Student: The target is bacterial large ribosomal subunit protein uL23: MSKLAQDIIIRPIISEASMDGMADRKYSFEVAKDANKIEIANAVEKLFNVKVKKVNTVNCKGKLRRYGMYQGYTSSWKKAIVTLTADSKTIEFFDGLM

The starting nanobody, numbered sequentially along its chain, is: EVQLVESGGGLVQPGRSLTLSCAASGFTVKGALMGWYRQAPGKQRELVAAITDTSTAYADSVKGRFTISRDNAKNSIYLQMNSLRPEDTALYYCAALVFTGGAKTYWGQGTQVTVSS

Computed backbone of the complex, before any changes:
Amino acid sequence: MSKLAQDIIIRPIISEASMDGMADRKYSFEVAKDANKIEIANAVEKLFNVKVKKVNTVNCKGKLRRYGMYQGYTSSWKKAIVTLTADSKTIEFFDGLM
Amino acid sequence: EVQLVESGGGLVQPGRSLTLSCAASGFTVKGALMGWYRQAPGKQRELVAAITDTSTAYADSVKGRFTISRDNAKNSIYLQMNSLRPEDTALYYCAALVFTGGAKTYWGQGTQVTVSS
């Protein structure tokens, strides 16, 4: 069974850094930890009807948290920075950042 | 069916405050990417503030004056606008990026904010 695009692209990421990159047609997403760059590119193109130029991924470590006397790490997660081609349409939600 | 309904706009004097509300239906605001946009006459629509479960982001022009918040129990987001200026005059839209069989951006109809001396 192939993975569905919505199983690969979990949620968009908003931060000051990700907002700055949107002027350069870069969009950041949390993605499935086992997704490769090809799967991520295809999922973004399918979900948003855009043309992907490249994908960069970052494996993000969970954060150390204290719960009273206990410590533990939150789950690790994978970030993808997706760059669109120059002739692609943008992702509508982010259009106000131009 | 996804719907976003804004309220709370109006005419206010410079330096005053206003709170905008956006009630959502058809999806749960918890965990969603939501935001407030504004469009002044003759200008492009711009993001004012965005919120996720873990973070907020603001346009530089409103930092320190506006605060976005979420109330999961009312399935709503809010924009607290303090120290309003005439340049904040615009039609304010609530927006959401929702995954329902595909990724789609939904917009409210907008609520007018007018700041005039």
């Amino acid at each position: 069974m192939s993975k569905l695009a919505q199983d690969i692209i979990i949620r968009p990421i908003i931060s000051e850094a990700s907002m700055d990159g949107m002027a350069d047609r870069k969009y950041s997403f949390e993605v499935a930890k086992d997704a490769n760059k090809i799967e991520i590119a295809n999922a973004v193109e399918k979900l948003f009807n855009v043309k992907v130029k490249k994908v960069n991924t970052v494996n993000c470590k969970g954060k150390l948290r204290r719960y009273g006397m206990y410590q533990g790490y939150t789950s690790s997660w994978k970030k993808a920075i997706v760059t669109l081609t120059a002739d692609s349409k943008t992702i509508e939600f982010f259009d106000g950042l131009m | 069916e996804v719907q976003l309904v804004e309220s709370g706009g109006g005419l206010v004097q410079p330096g005053r405050s206003l709170t905008l509300s956006c009630a959502a239906s058809g999806f749960t605001v918890k965990g969603a990417l939501m935001g407030w946009y504004r469009q002044a006459p003759g200008k492009q629509r711009e993001l004012v503030a965005a919120i996720t479960d873990t973070s907020t982001a603001y346009a530089d022009s409103v930092k320190g004056r506006f605060t976005i918040s979420r109330d999961n129990a009312k399935n709503s987001i809010y924009l607290q606008m303090n120290s309003l200026r005439p340049e904040d005059t615009a039609l304010y839209y609530c927006a959401a990026l929702v995954f329902t069989g595909g990724a789609k951006t939904y917009w409210g109809q907008g609520t007018q904010v007018t700041v005039s001396s």

Tutor: Every structure and outcome here comes from a computational prediction, and none has been measured.

Student: What does T54E do to the nanobody?

Tutor: Computed binding stays about level. Neither threonine nor glutamate at this CDR2 position keeps a steady contact with the target, so the added charge seems to have little to act on. The starting design remains the parent sequence.

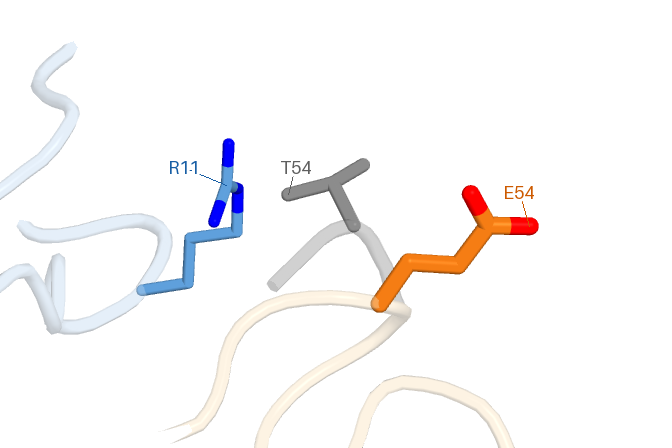
T54E near target R11, with the old side chain in gray, the new one in orange and the target in blue. Only one of the repeated predictions is pictured each time, with dashes for its possible hydrogen bonds; the text follows the consensus of the predictions, so the two can differ.

Student: What about L33F, S55G and L97V together?

Tutor: Predicted affinity is lower, and the variant is dropped. In the parent, L33 of CDR1 rests against target P12, I14, F93 and F94, while L97 of CDR3 meets target F48 and F93. S55 of CDR2 hydrogen bonds to the backbone of target I14. The variant cannot be placed reliably, so I can only infer that enlarging one leucine and shortening the other spoils their fit to this hydrophobic patch.

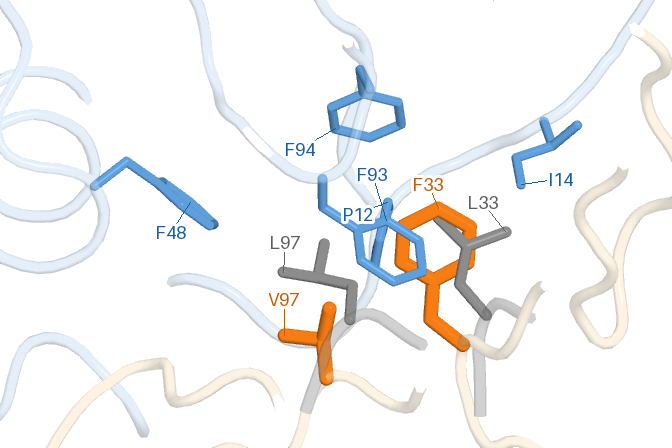
L33F and L97V with target P12, I14, F48, F93 and F94.

Student: And L33V with F99D?

Tutor: The calculation disfavors the pair, and its binding geometry is uncertain. Valine has less reach than L33, while aspartate puts a charge where F99 of CDR3 lies against target I9 and F48. Either could cost nonpolar contact, and neither is kept.

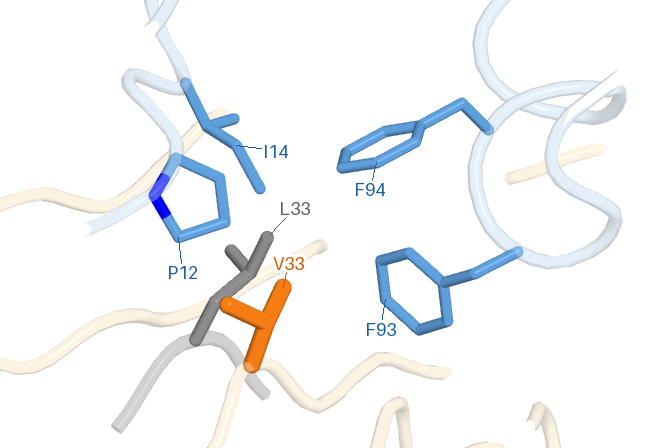
L33V with target P12, I14, F93 and F94.

Student: How does S55G fare with F99R?

Tutor: Predicted affinity is essentially unchanged, so the parent stays. Glycine gives up the hydrogen bond to target I14. Arginine trades the ring's packing for contact with target Q6 and hydrogen bonds to the backbone of target Q6, I9 and I10. The nanobody's framework L47 also loses its backbone bond to target G96 and meets target M19. These gains and losses may cancel.

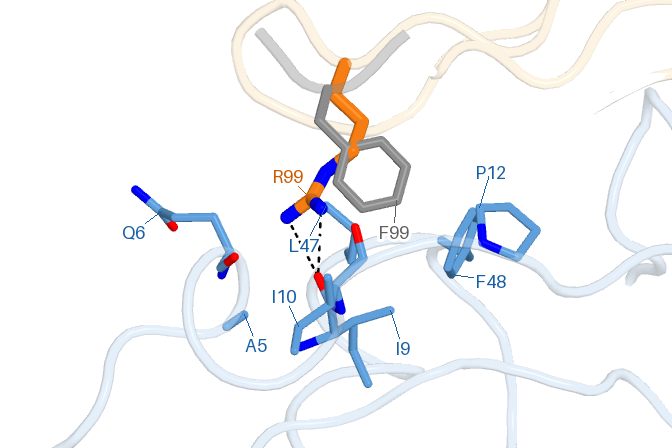
F99R with target Q6, I9, I10 and F48.

Student: What happens with G35M alone?

Tutor: Computed binding goes down, so glycine stays. G35 in CDR1 only grazes target F93. The methionine variant has no dependable placement, but a long side chain probably crowds the space that this target ring occupies.

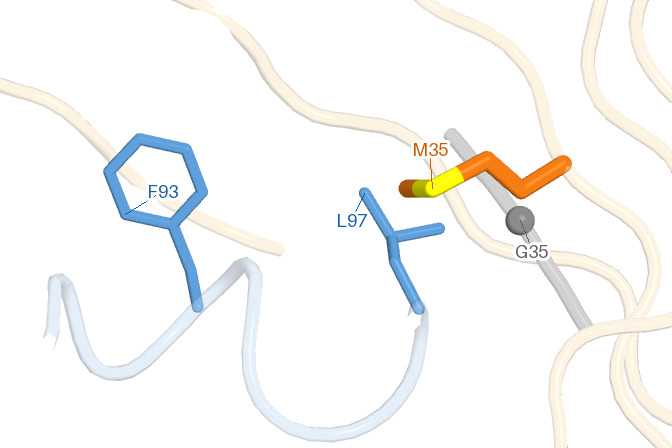
G35M with target F93 and L97.

Student: Suppose D53Y accompanies S55G?

Tutor: The calculation shows no real preference, and the parent stands. Position 53 in CDR2 just brushes target R11 with either side chain. The bond from S55 to target I14 disappears, while the nanobody's F99 gains contact with target P12. That serine hydrogen bond again looks dispensable.

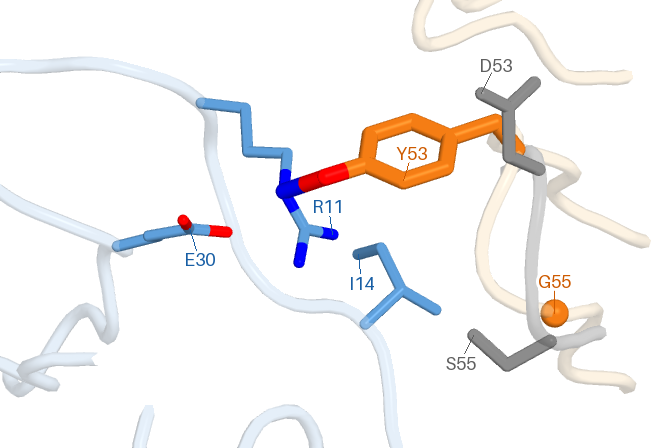
D53Y and S55G with target R11, I14 and E30.

Student: What comes of Y58P with L97I?

Tutor: This variant has lower predicted affinity and is set aside. Y58 in CDR2 hardly reaches target M19, but proline restricts the backbone and removes an amide hydrogen. Isoleucine moves the branch point of L97, which fits against target F48 and F93. Without a trustworthy model of the new complex, both remain possible causes.

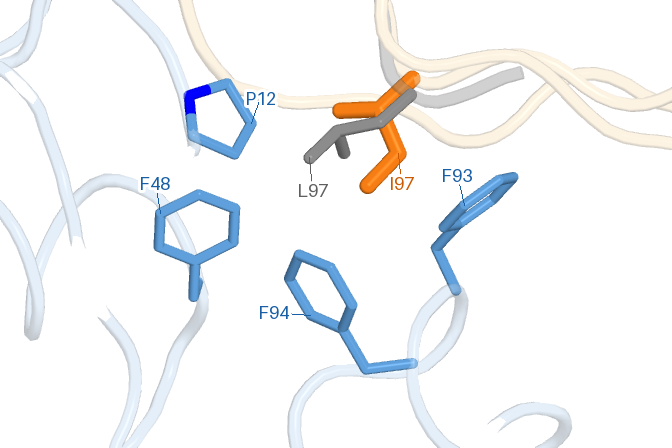
L97I with target P12, F48, F93 and F94.

Student: And F99M with G101E?

Tutor: Computed binding goes up, and this variant becomes the parent sequence. Methionine keeps contact with target I9 and meets target P12 in place of F48, perhaps because a flexible nonpolar chain follows this surface well. E101 in CDR3 has no steady contact, whereas glycine skimmed target Q6.

The framework shifts too. The nanobody's R45 now hydrogen bonds to the backbone of target G96 and lies against target G96 and M98, while its L47 lets go of target G96 and L97. Neither mutation can be credited alone.

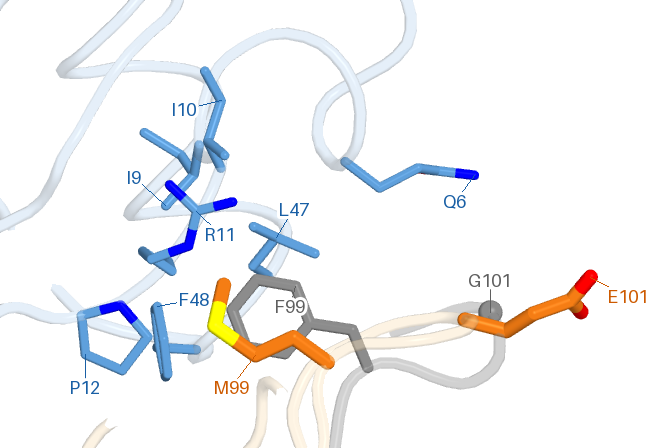
F99M and G101E with target Q6, I9, P12 and F48.

Student: From that parent, what do L33N and Y58N do?

Tutor: They are disfavored by the calculation and left behind. Asparagine at 33 retains target P12 but loses target I14, F93 and F94. Position 58 loses its faint contact with target M19, and the nanobody's M99 and W107 lose packing too. A short polar amide seems a poor substitute for leucine on this patch, although Y58N may contribute.

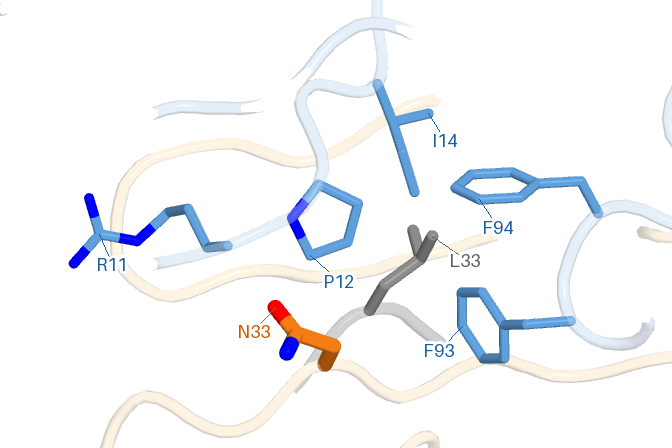
L33N with target P12, I14, F93 and F94.

Student: How about S55G, V98T and M99F?

Tutor: Predicted affinity falls, so the parent is retained. The restored phenylalanine meets target P12, L47 and F48 but not I9. Glycine loses the bond to target I14, and position 98 in CDR3 has no steady contact either way. The nanobody's Y37 and R45 also lose contact with target G96, though its L47 regains target L97. This fits a preference for methionine at 99 without isolating it.

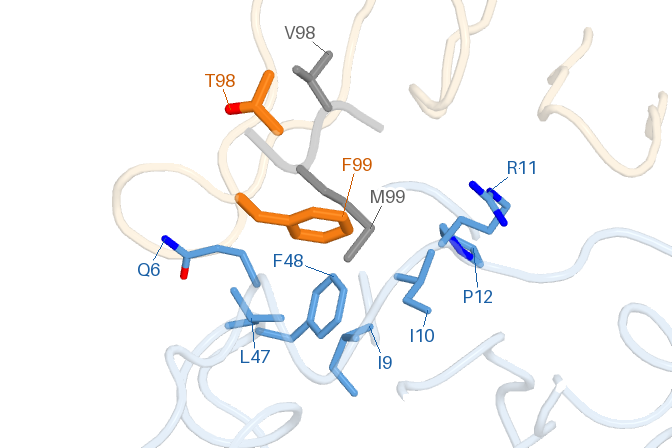
M99F and V98T with target I9, P12, L47 and F48.

Student: What is the result for L33H, A95L and G102A?

Tutor: Computed binding drops sharply, and the variant, which has no reliable placement, is discarded. Histidine brings a polar ring to the hydrophobic site of L33. In CDR3, A95 sits directly against target F93, where leucine may not fit. G102 only grazes target L47, making it a less obvious cause.

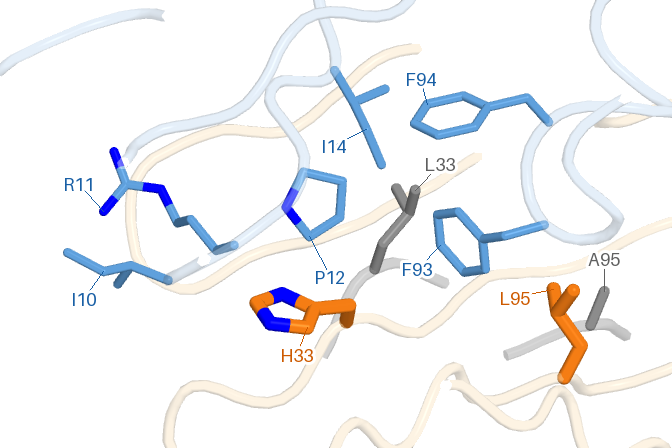
L33H and A95L with target P12, I14, F93 and F94.

Student: And A57Y, L97W and A103W?

Tutor: The calculation strongly disfavors them, so none is kept. In the parent, A57 of CDR2 meets target I14, S15 and M19, L97 meets target F48 and F93, and A103 of CDR3 meets target F48. The new contacts are uncertain, but three large aromatic groups plausibly overfill sites that are already in contact.

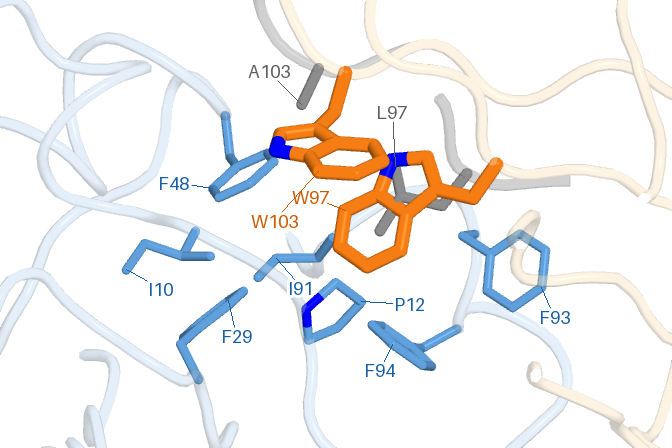
L97W and A103W with target P12, F48, F93 and F94.

Student: What about L33Q, A103L and T105I?

Tutor: Predicted affinity is much lower, and the parent carries on. Glutamine makes position 33 polar, and leucine adds bulk beside target F48. T105 in CDR3 lies against target E92 and F93 and hydrogen bonds to the latter's backbone, so losing its hydroxyl may matter too. These are inferences from the parent, since the variant's arrangement is unresolved.

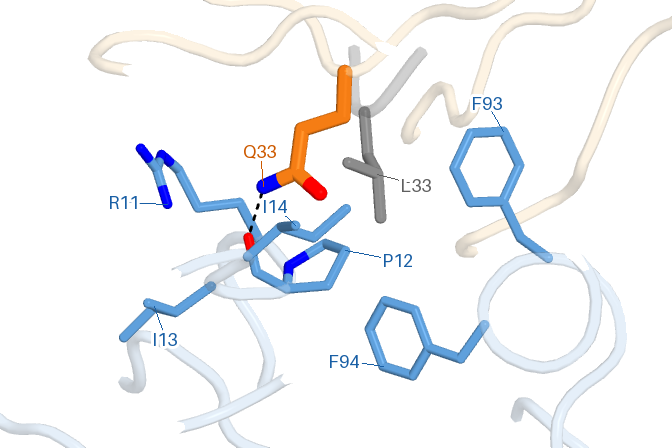
L33Q with target P12, I14, F93 and F94.

Student: How do Y58V, A96L and G102S compare?

Tutor: Computed binding goes down, and they are not adopted. All three positions have only glancing contacts before and after, so local packing explains little. Elsewhere, the nanobody's Y37 and R45 lose contact with target G96, and its D60 approaches target D20, pairing two negative charges. Those changes may outweigh the contact its L47 regains with target L97.

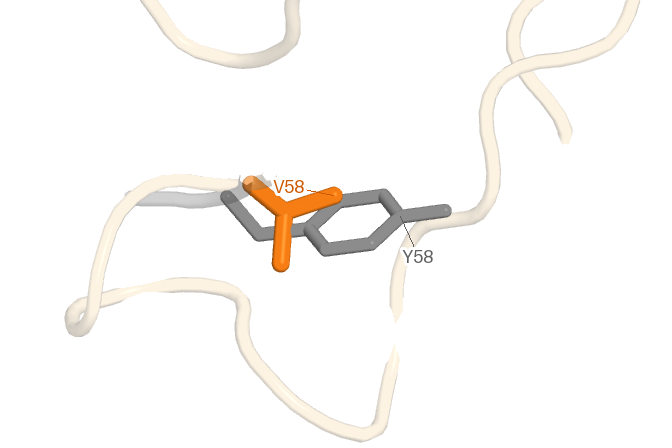
Y58V, with no target residue close enough to be drawn.

Student: What do A57V, T100G and G102I give?

Tutor: Predicted affinity is higher, and all three enter the parent sequence. Valine meets the same target I14, S15 and M19 as alanine, possibly filling the space more fully. In CDR3, G100 now skims target Q6 and L47, where threonine had no steady contact, and I102 brushes target K46 as well as L47. The nanobody's L47 regains target L97, while its R45 releases target G96 and M98. The contacts do not single out one mutation.

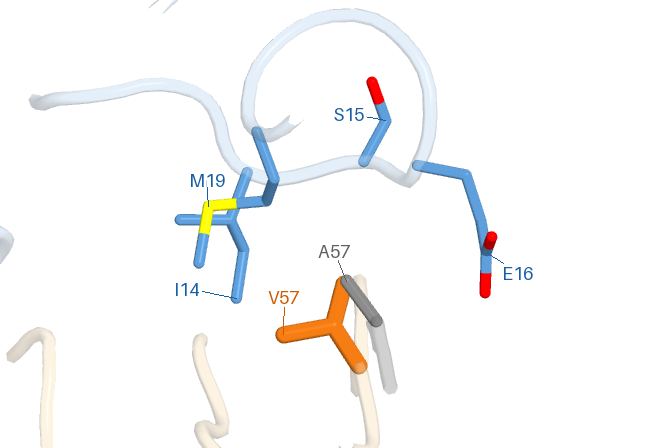
A57V with target I14, S15, E16 and M19.

Student: And S55A, A95V and L97W on that background?

Tutor: Computed binding falls steeply, leaving the parent in place. Alanine removes the hydroxyl of S55, which bonds to target I14, but earlier variants tolerate that loss. With no credible geometry to inspect, I suspect the added bulk at 95 and 97, both of which already touch target F93.

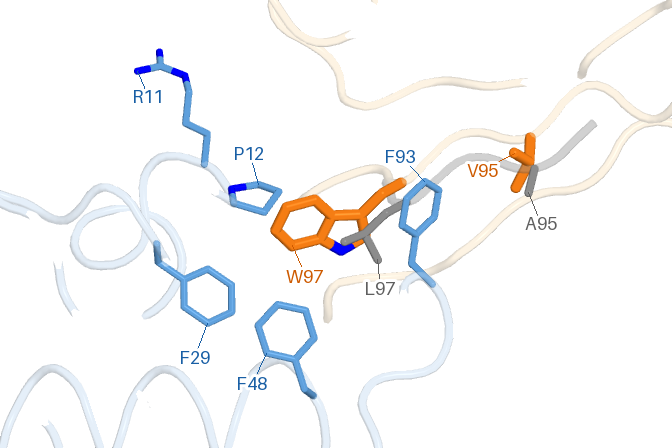
L97W and A95V with target P12, F48 and F93.

Student: What does T52I do by itself?

Tutor: It is favored by the calculation and joins the parent sequence. This CDR2 position rests on target I14 before and after, and replacing a hydroxyl with more hydrocarbon probably suits that nonpolar neighbor. Around it, the nanobody's D53 gains a salt bridge to target R11, its L47 a backbone bond to target G96, and its W107 packing against target E92. Its S55 loses the bond to target I14, and its M99 loses contact with target F48. The gain belongs to one mutation, though it may act partly through these adjustments.

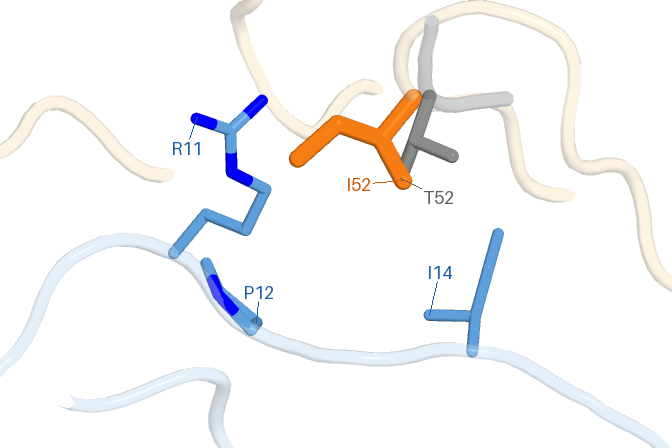
T52I with target R11, P12 and I14.

Student: What about A50E, M99V and I102Y?

Tutor: Predicted affinity is far lower, and the variant is rejected. A50 in CDR2 lies at the edge of target I14, where glutamate might bury a charge. Valine may not reach target I9 and P12 as M99 does, and tyrosine adds bulk near target K46 and L47. The modelled complex is too uncertain to distinguish these explanations.

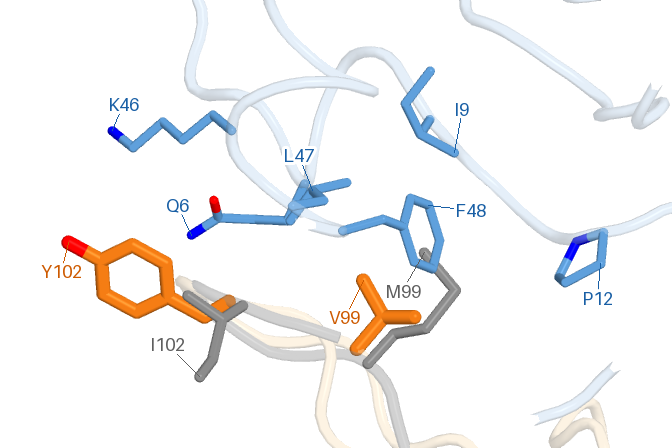
M99V and I102Y with target I9, P12, K46 and L47.

Student: How does T54E behave in the present parent?

Tutor: Computed binding holds roughly steady, so threonine stays. Neither residue makes a lasting target contact. The nanobody's D60 comes near the like-charged target E16, without an evident net penalty.

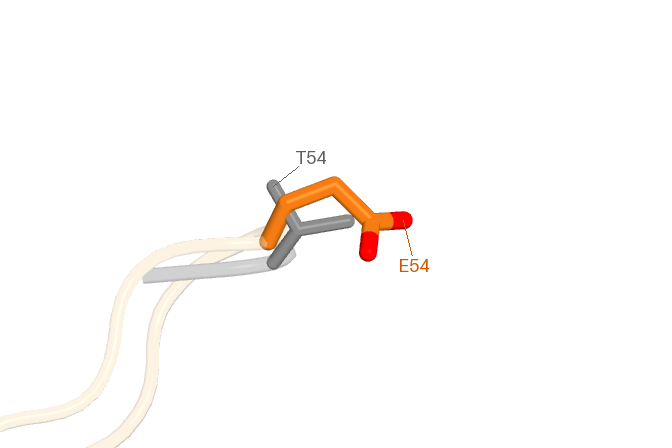
T54E, with no target residue near enough to appear.

Student: Which design comes out best overall?

Tutor: The one carrying T52I, A57V, F99M, T100G, G101E and G102I. Its predicted affinity is far higher than the starting nanobody's, and its interface is modelled with moderate confidence.

Its sequence is: EVQLVESGGGLVQPGRSLTLSCAASGFTVKGALMGWYRQAPGKQRELVAAIIDTSTVYADSVKGRFTISRDNAKNSIYLQMNSLRPEDTALYYCAALVMGEIAKTYWGQGTQVTVSS

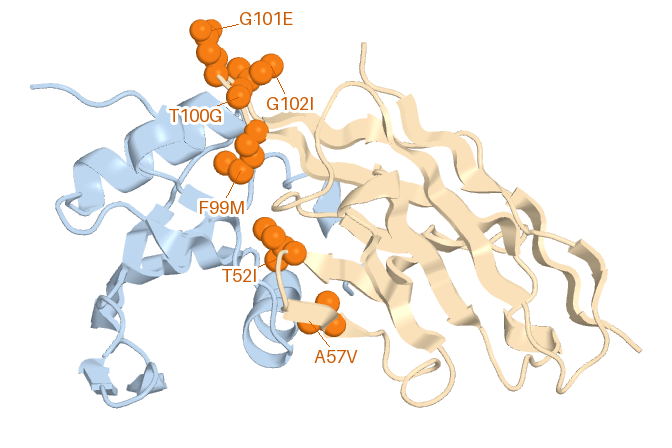
The whole final complex, with the target in pale blue, the nanobody in pale orange and side chains that differ from the start as orange spheres.

Student: What does this target want from a binder?

Tutor: The predictions favor closely fitted, mostly aliphatic side chains over target P12, I14, F48, F93 and F94. On the nanobody, that means leucines at 33 and 97, with small residues at 35, 95 and 103 that apparently leave room for the target's rings. Isoleucine at 52 is the one substitution favored on its own. Valine at 57 and methionine at 99 belong to favored combinations, and a variant with arginine at 99 is tolerated.

Polar contacts surround that center. The nanobody's Y37 and T105 bond to the backbone of target F93, its W107 to target E92, and the backbones of its L47 and A103 to target G96 and L47, respectively. Its D53 and K63 form salt bridges with target R11 and E16. Position 54 accepts glutamate, and the hydrogen bond from S55 appears optional.

The calculation disfavors variants that replace either central leucine, enlarge 35, 95 or 103, or put an acid at 50 or 99. Most of that evidence comes from combined mutations, so the overall pattern is firmer than any single rule: preserve the central fit, and add modest nonpolar bulk beside target I14.